# Editing a nanobody against a Burkholderiales pilus formation protein

Our target is the pilus formation protein N-terminal domain-containing protein from Burkholderiales.

Target sequence: MLAFGAPAGAQVGVRNFPSDALRATMVVVQPPEIRMDGRTMRLSPGARIFGTTNTVVLSASLVGQELTVNFVADGLGHAHQVWILTPAEAAEKRPRAGDQRNWRTSADGAN

Starting nanobody, numbered sequentially along the chain: QVQLQESGGGLVQPGGSLRLSCAASGTGFSYILMGWYRQAPGKERELVASISSSGKTFYAESVEGRFTISRDNVKNTLYLQMNSLKPEDTAMYYCRDVIGGSWGQGTQVTVSS

Here is the predicted structure of the unmutated complex.
Amino acid sequence: MLAFGAPAGAQVGVRNFPSDALRATMVVVQPPEIRMDGRTMRLSPGARIFGTTNTVVLSASLVGQELTVNFVADGLGHAHQVWILTPAEAAEKRPRAGDQRNWRTSADGAN
Amino acid sequence: QVQLQESGGGLVQPGGSLRLSCAASGTGFSYILMGWYRQAPGKERELVASISSSGKTFYAESVEGRFTISRDNVKNTLYLQMNSLKPEDTAMYYCRDVIGGSWGQGTQVTVSS
Repeated sequence: MLAFGAPAGAQVGVRNFPSDALRATMVVVQPPEIRMDGRTMRLSPGARIFGTTNTVVLSASLVGQELTVNFVADGLGHAHQVWILTPAEAAEKRPRAGDQRNWRTSADGAN
Repeated sequence: QVQLQESGGGLVQPGGSLRLSCAASGTGFSYILMGWYRQAPGKERELVASISSSGKTFYAESVEGRFTISRDNVKNTLYLQMNSLKPEDTAMYYCRDVIGGSWGQGTQVTVSS
């Protein structure tokens, strides 16, 4: 069976991400436990992780990988939607979670 | 140096109302998931309500229908309208960047006859 060797739904261009999505380097530790930029976080129940072909990827298949993502958290601060980025998508500037200095888009002194 | 500053707490009778404010300075306030937490004496801090940068809200079950969270991204201010206050709402209230922020000093709310 050869279906796994072909990209399904190849990305046509840079996806549109929600305006409240944040940039992070994600590591899946043991689902639902993840890290975002080294901070411990959880995937929400029903969270979806989308690969570079915009198809759902199982979090267990990602354990231990360092992934550049955009993500949206739910109201509890759990990662609810996560997109594994292509290089073109990763080139876009986007705020990161962290202290207020790290996610500012306007000039301000760094710590 | 203060980056988030809560205000508006006080003493109020059961059934009363208060409006808390949280002023943010030097931040990308418009991009962050903001929340109100509370800590009663001898208890752990708990999330009371949160609001995303796009305005999507979450409420703890104990306050839903009584409290309203809102934000003003022009003034960089977070609000909590607290109605129908009960003695069990007595706590120190804190605003916070839910994902990554430090805790502030808080503002005391006391509901007592």

Every structure and binding effect we discuss comes from computation, not experiment.

## 1. Candidate S53R

We begin in the nanobody's CDR2, putting arginine in place of Ser53, which only grazes target Asp20. Predicted affinity is higher, and this becomes the parent sequence.

Arg53 also just grazes Asp20, but the pose shifts. Binder Ser52 now hydrogen-bonds to that aspartate, binder Ile32 meets target Asp20 and Leu22, and binder Tyr31 leaves target Pro95. A positive charge near the acid may help seat the loop.

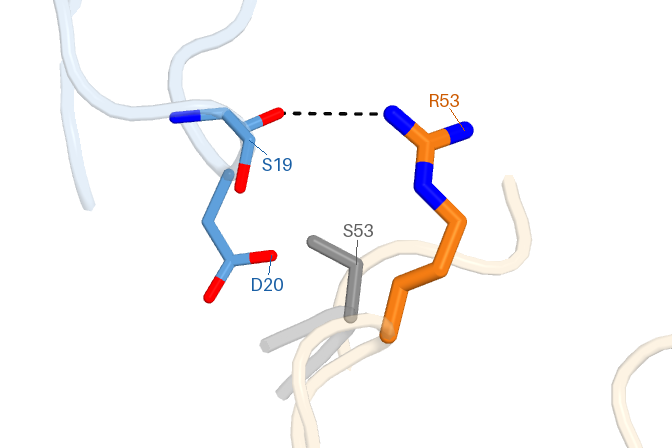
S53R beside target Ser19 and Asp20, with the old side chain gray, the new one orange and target residues blue. These views use one predicted model apiece and draw its polar contacts as dashes; the text goes by what most predictions agree on, which may be fewer bonds.

## 2. Candidate S54I

Next door, binder Ser54 hydrogen-bonds to target Asp20 through both backbone and side chain. With isoleucine here, predicted affinity is far lower.

The binder moves, and Ile54 merely rests against Asp20. Binder Ser52 loses its bond too. New contacts, including a salt bridge from binder Lys56 to Asp20, apparently cannot compensate.

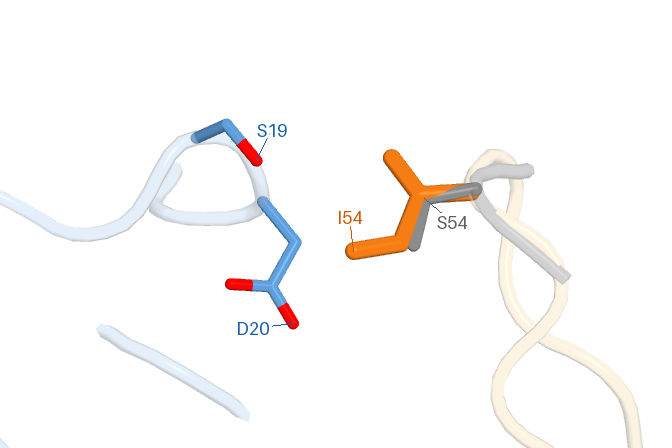
S54I near target Ser19 and Asp20, with the old binder superposed on the new pose.

## 3. Candidate R53I

Now we try isoleucine for binder Arg53, at the fringe of target Asp20. The result is a far poorer predicted binder.

No reliable pose emerges. Since serine and arginine both allow one, this spot may disfavor a branched, greasy side chain.

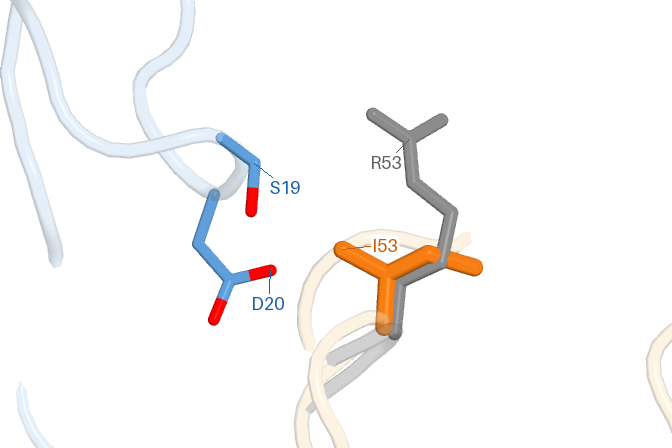
R53I placed on the parent's pose, near target Ser19 and Asp20.

## 4. Candidate I32N+R53S+V98I

Here we edit all three binder loops. Ile32 lies against target Asp20 and Leu22, Arg53 grazes Asp20, and Val98 brushes target Leu76 and Gly77. Predicted affinity is lower.

The new residues make only faint contact. Binder Ser52 and the Ser54 backbone lose their bonds to Asp20, despite gains elsewhere. Giving up the arginine could explain this, but the edits are not separated.

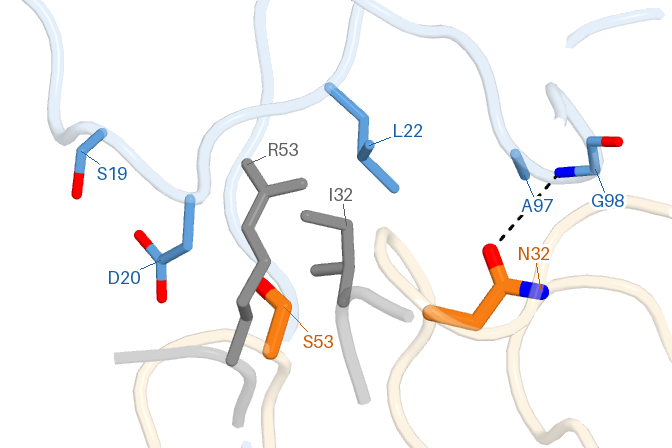
I32N+R53S with target Ser19, Asp20, Leu22, Ala97 and Gly98.

## 5. Candidate S54T

Threonine keeps the hydroxyl that binder Ser54 offers target Asp20 and adds a methyl. Predicted affinity comes out far lower.

In a shifted pose, Thr54 scarcely reaches target Ser19 and Asp20, and binder Ser52 loses its bond. A hydroxyl seems insufficient unless it sits precisely.

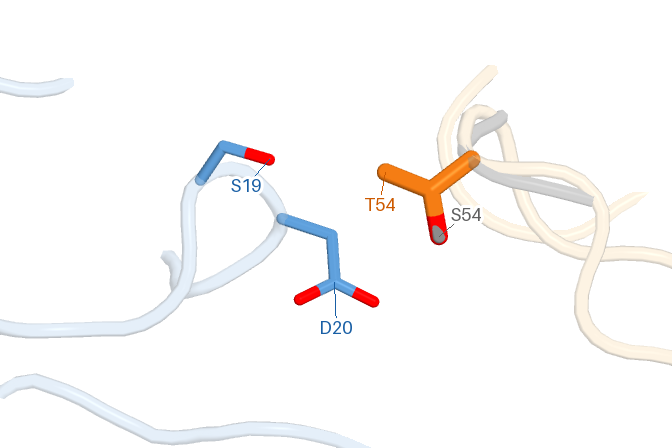
S54T near target Ser19 and Asp20, with the old binder superposed on the new pose.

## 6. Candidate L33I

In CDR1, Leu33 rests on target Gly75. Its isomer, isoleucine, gives us a far poorer predicted binder.

Ile33 meets target Ala73 instead, and the pose moves. Binder Phe58 loses Gly75, while binder Ile99 loses target Leu22 and Gly77. Branching nearer the backbone probably disturbs a close fit.

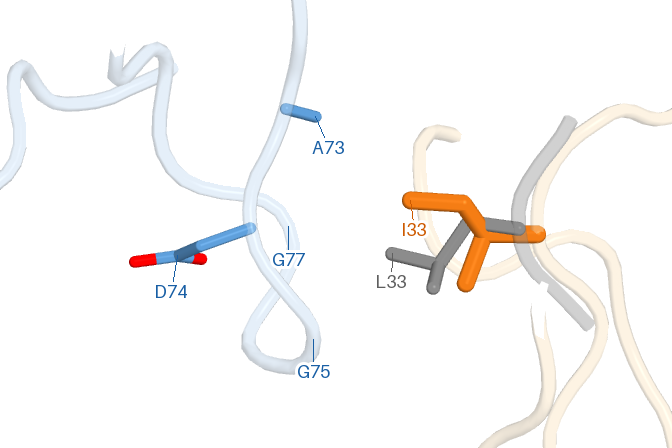
L33I with target Ala73, Asp74, Gly75 and Gly77.

## 7. Candidate S52H

Can histidine stand in for binder Ser52, which hydrogen-bonds to target Asp20? Predicted affinity is far lower.

We have no trustworthy pose to inspect, but the ring may be too large for the serine's place.

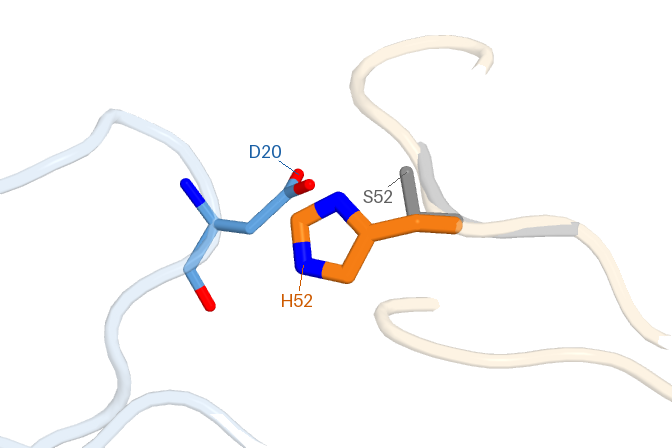
S52H placed on the parent's pose, beside target Asp20.

## 8. Candidate S54H

We put the same question to binder Ser54, the other serine bonded to target Asp20. This is a far poorer predicted binder.

His54 bonds to target Ser19 instead, and binder Ser52 lets go of Asp20. Isoleucine, threonine and histidine all break the same network, suggesting that position 54 must be both small and polar.

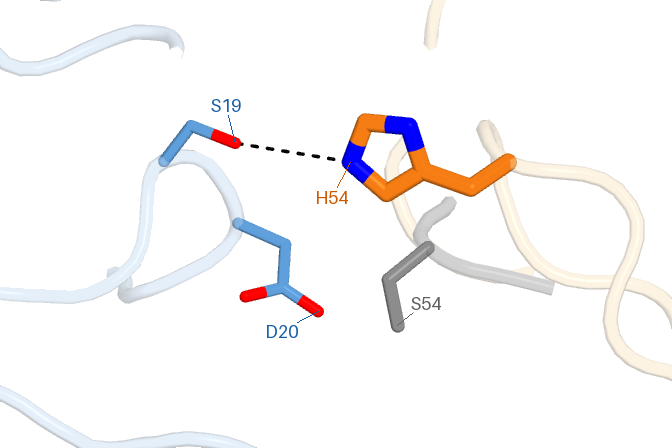
S54H with target Ser19 and Asp20.

## 9. Candidate G100L

Over in CDR3, Gly100 makes a backbone hydrogen bond to target Arg39. Leucine here makes a better predicted binder, so G100L joins S53R in the parent sequence.

Leu100 settles against target Ala97 and Gly98. Binder Ile99 trades target Gly77 for Met41, and binder Thr27 reaches target Gln100. The added nonpolar contact plausibly outweighs the lost bond.

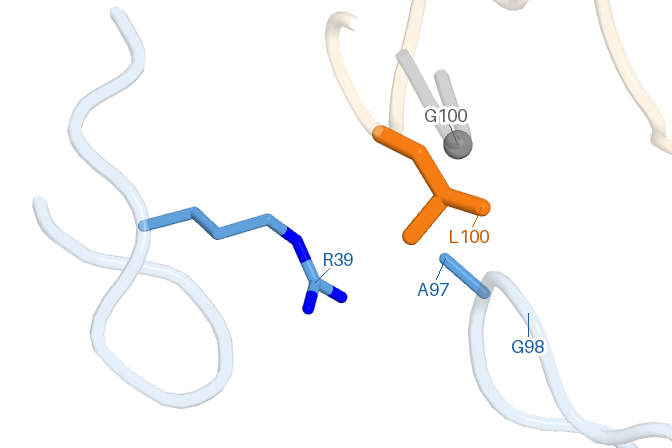
G100L with target Arg39, Ala97 and Gly98.

## 10. Candidate I99L

Its neighbor, binder Ile99, nestles among target Leu22, Met41 and Ala97. When we switch to leucine, predicted affinity is lower.

Leu99 keeps Ala97 and finds target Gly77, but leaves the two larger hydrophobic residues. The pose shifts, and binder Ser54 loses its backbone bond to target Asp20. Shape appears to matter alongside greasiness.

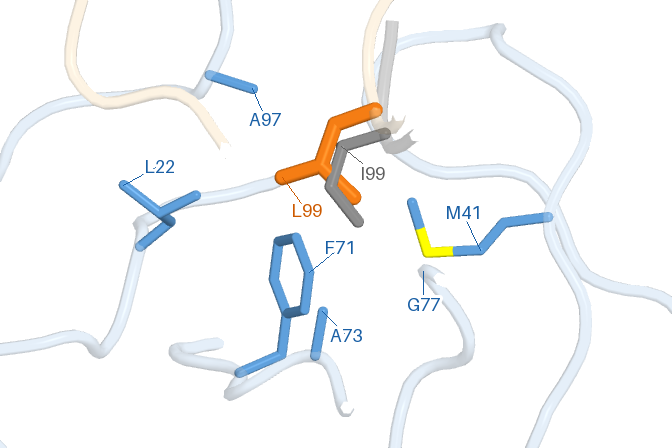
I99L among target Leu22, Met41, Phe71, Ala73, Gly77 and Ala97.

## 11. Candidate F58Y

In CDR2, Phe58 covers target Gly75 and Leu76, and tyrosine adds a hydroxyl to its ring. Predicted affinity is about the same, so we keep phenylalanine.

Tyr58 touches the same pair, which suggests that the ring does the work.

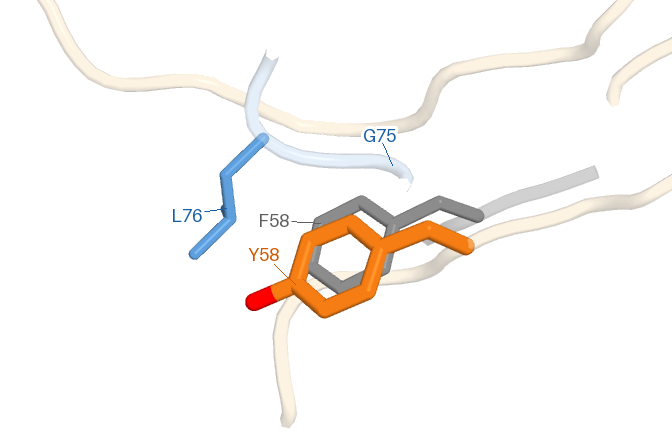
F58Y with target Gly75 and Leu76.

## 12. Candidate S52Y+R53E+L100H

These edits replace binder Ser52, bonded to target Asp20, the adjacent Arg53, which grazes it, and binder Leu100, lying on target Ala97 and Gly98. We get a far poorer predicted binder.

The pose is uncertain. Crowding by tyrosine, repulsion between acids and the loss of leucine's contacts are all possible causes.

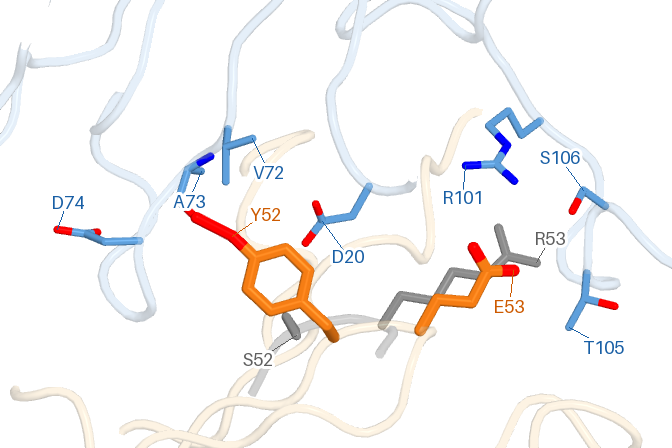
S52Y+R53E with target residues including Asp20, Asp74 and Arg101.

## 13. Candidate S30K

Ser30, in CDR1, has no consistent partner on the target. With lysine there, predicted affinity is lower.

Lys30 skims target Arg101 and Asn102, the pose shifts, and binder Thr27 leaves target Gln100. Bringing two positive charges together may be the cost.

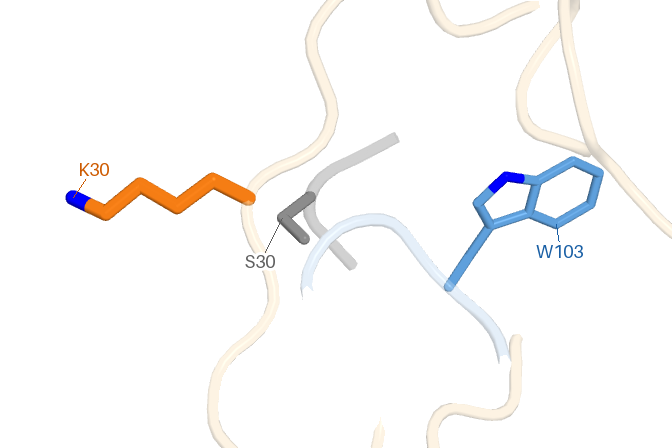
S30K with target Trp103.

## 14. Candidate I32R+F58G+I99T

Now we replace three hydrophobic binder residues: Ile32 on target Asp20 and Leu22, Phe58 on target Gly75 and Leu76, and Ile99 on target Leu22, Met41 and Ala97. Predicted affinity is far lower.

No dependable complex appears. Losing so much nonpolar contact is a likely reason, though we cannot blame any single edit.

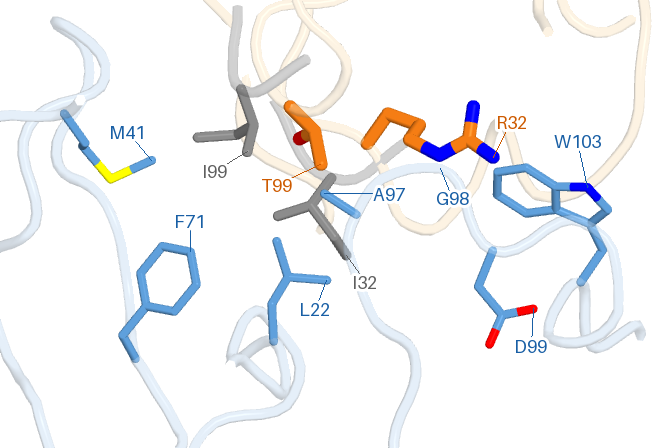
I32R+I99T placed on the parent's pose, with target residues including Leu22, Met41 and Ala97.

## 15. Candidate T27S+L33N+V98N

Binder Thr27 touches target Gln100, binder Leu33 sits on target Gly75, and binder Val98 brushes target Leu76 and Gly77. Editing them together yields a far poorer predicted binder.

Again the placement is unresolved. Perhaps the polar asparagines suit this nonpolar patch badly, but we have no contacts to confirm it.

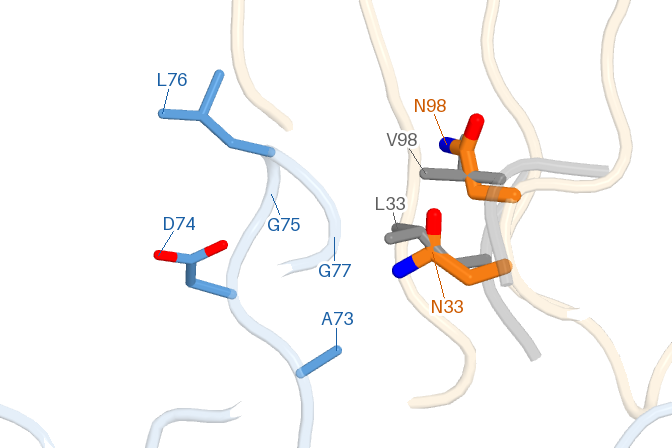
L33N+V98N placed on the parent's pose, beside target Ala73 through Gly77.

## 16. Candidate T27V+G28A+I32G

Within CDR1, Thr27 contacts target Gln100, Gly28 grazes target Trp103, and Ile32 leans on target Asp20 and Leu22. With all three replaced, predicted affinity is higher, and the edits enter the parent sequence.

Val27 and Ala28 only skim Gln100, and Gly32 hardly reaches Leu22, but binder Tyr31 regains target Pro95. The loop may settle more comfortably, although the contacts explain little and no edit can take sole credit.

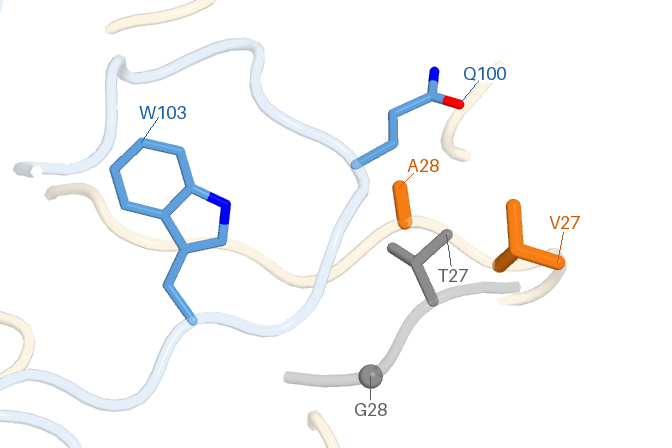
T27V+G28A with target Gln100 and Trp103.

## 17. Candidate F58Y

In this new parent sequence, binder Phe58 still covers target Gly75 and Leu76, and we revisit tyrosine. Predicted affinity is essentially unchanged, and phenylalanine stays.

Tyr58 holds the same partners, while binder Ala28 picks up target Arg101. Once more, the hydroxyl seems to add nothing.

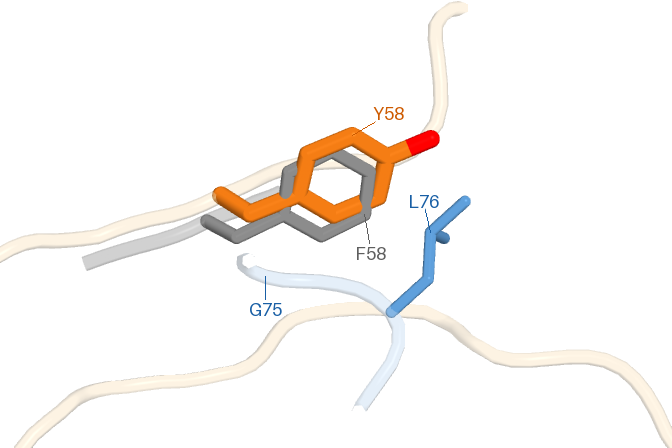
F58Y beside target Gly75 and Leu76.

## What this target wants

Our best design is candidate 16, carrying T27V+G28A+I32G+S53R+G100L. It is a far better predicted binder than the starting nanobody, with a confidently modelled interface.

Final sequence: QVQLQESGGGLVQPGGSLRLSCAASGVAFSYGLMGWYRQAPGKERELVASISRSGKTFYAESVEGRFTISRDNVKNTLYLQMNSLKPEDTAMYYCRDVILGSWGQGTQVTVSS

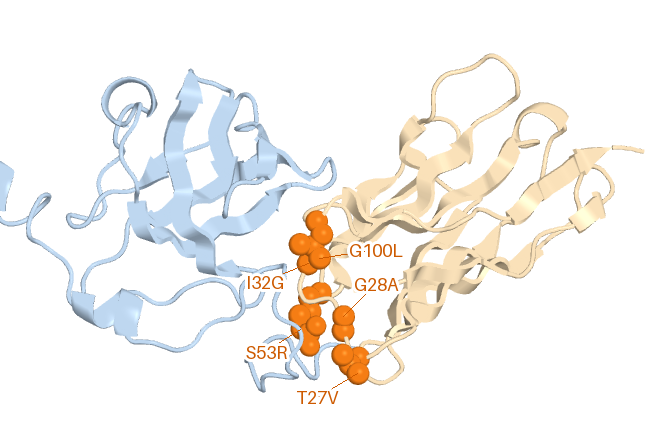
The final complex, with the target pale blue, the binder pale orange and side chains that differ from the start as orange spheres.

So what do the predictions favor? Around target Asp20, they favor small hydrogen-bond donors, namely binder Ser52 and Ser54. Between these they prefer Arg53, which in the final model forms a salt bridge with target Asp108.

At target Gly75 and Leu76, they favor a nonpolar cover of binder Leu33, framework Leu47 and an aromatic ring at position 58, with binder Ser50 bonding to the Gly75 backbone. Positions 47 and 50 are never varied, so their roles rest on contacts alone.

In CDR3, they favor aliphatic side chains: Ile99 against target Met41 and Ala97, and Leu100 against target Arg39, Ala97 and Gly98. In CDR1, Val27, Ala28 and Gly32 are favored as a set, while the aromatic Tyr31 contacts target Pro95, Asp99, Arg101 and Trp103.

The predictions steer us away from larger residues at binder positions 52 and 54, isoleucine at 53 and lysine at 30. Even exchanging leucine and isoleucine at 33 or 99 lowers predicted affinity, so this target appears to ask for shape as much as chemistry.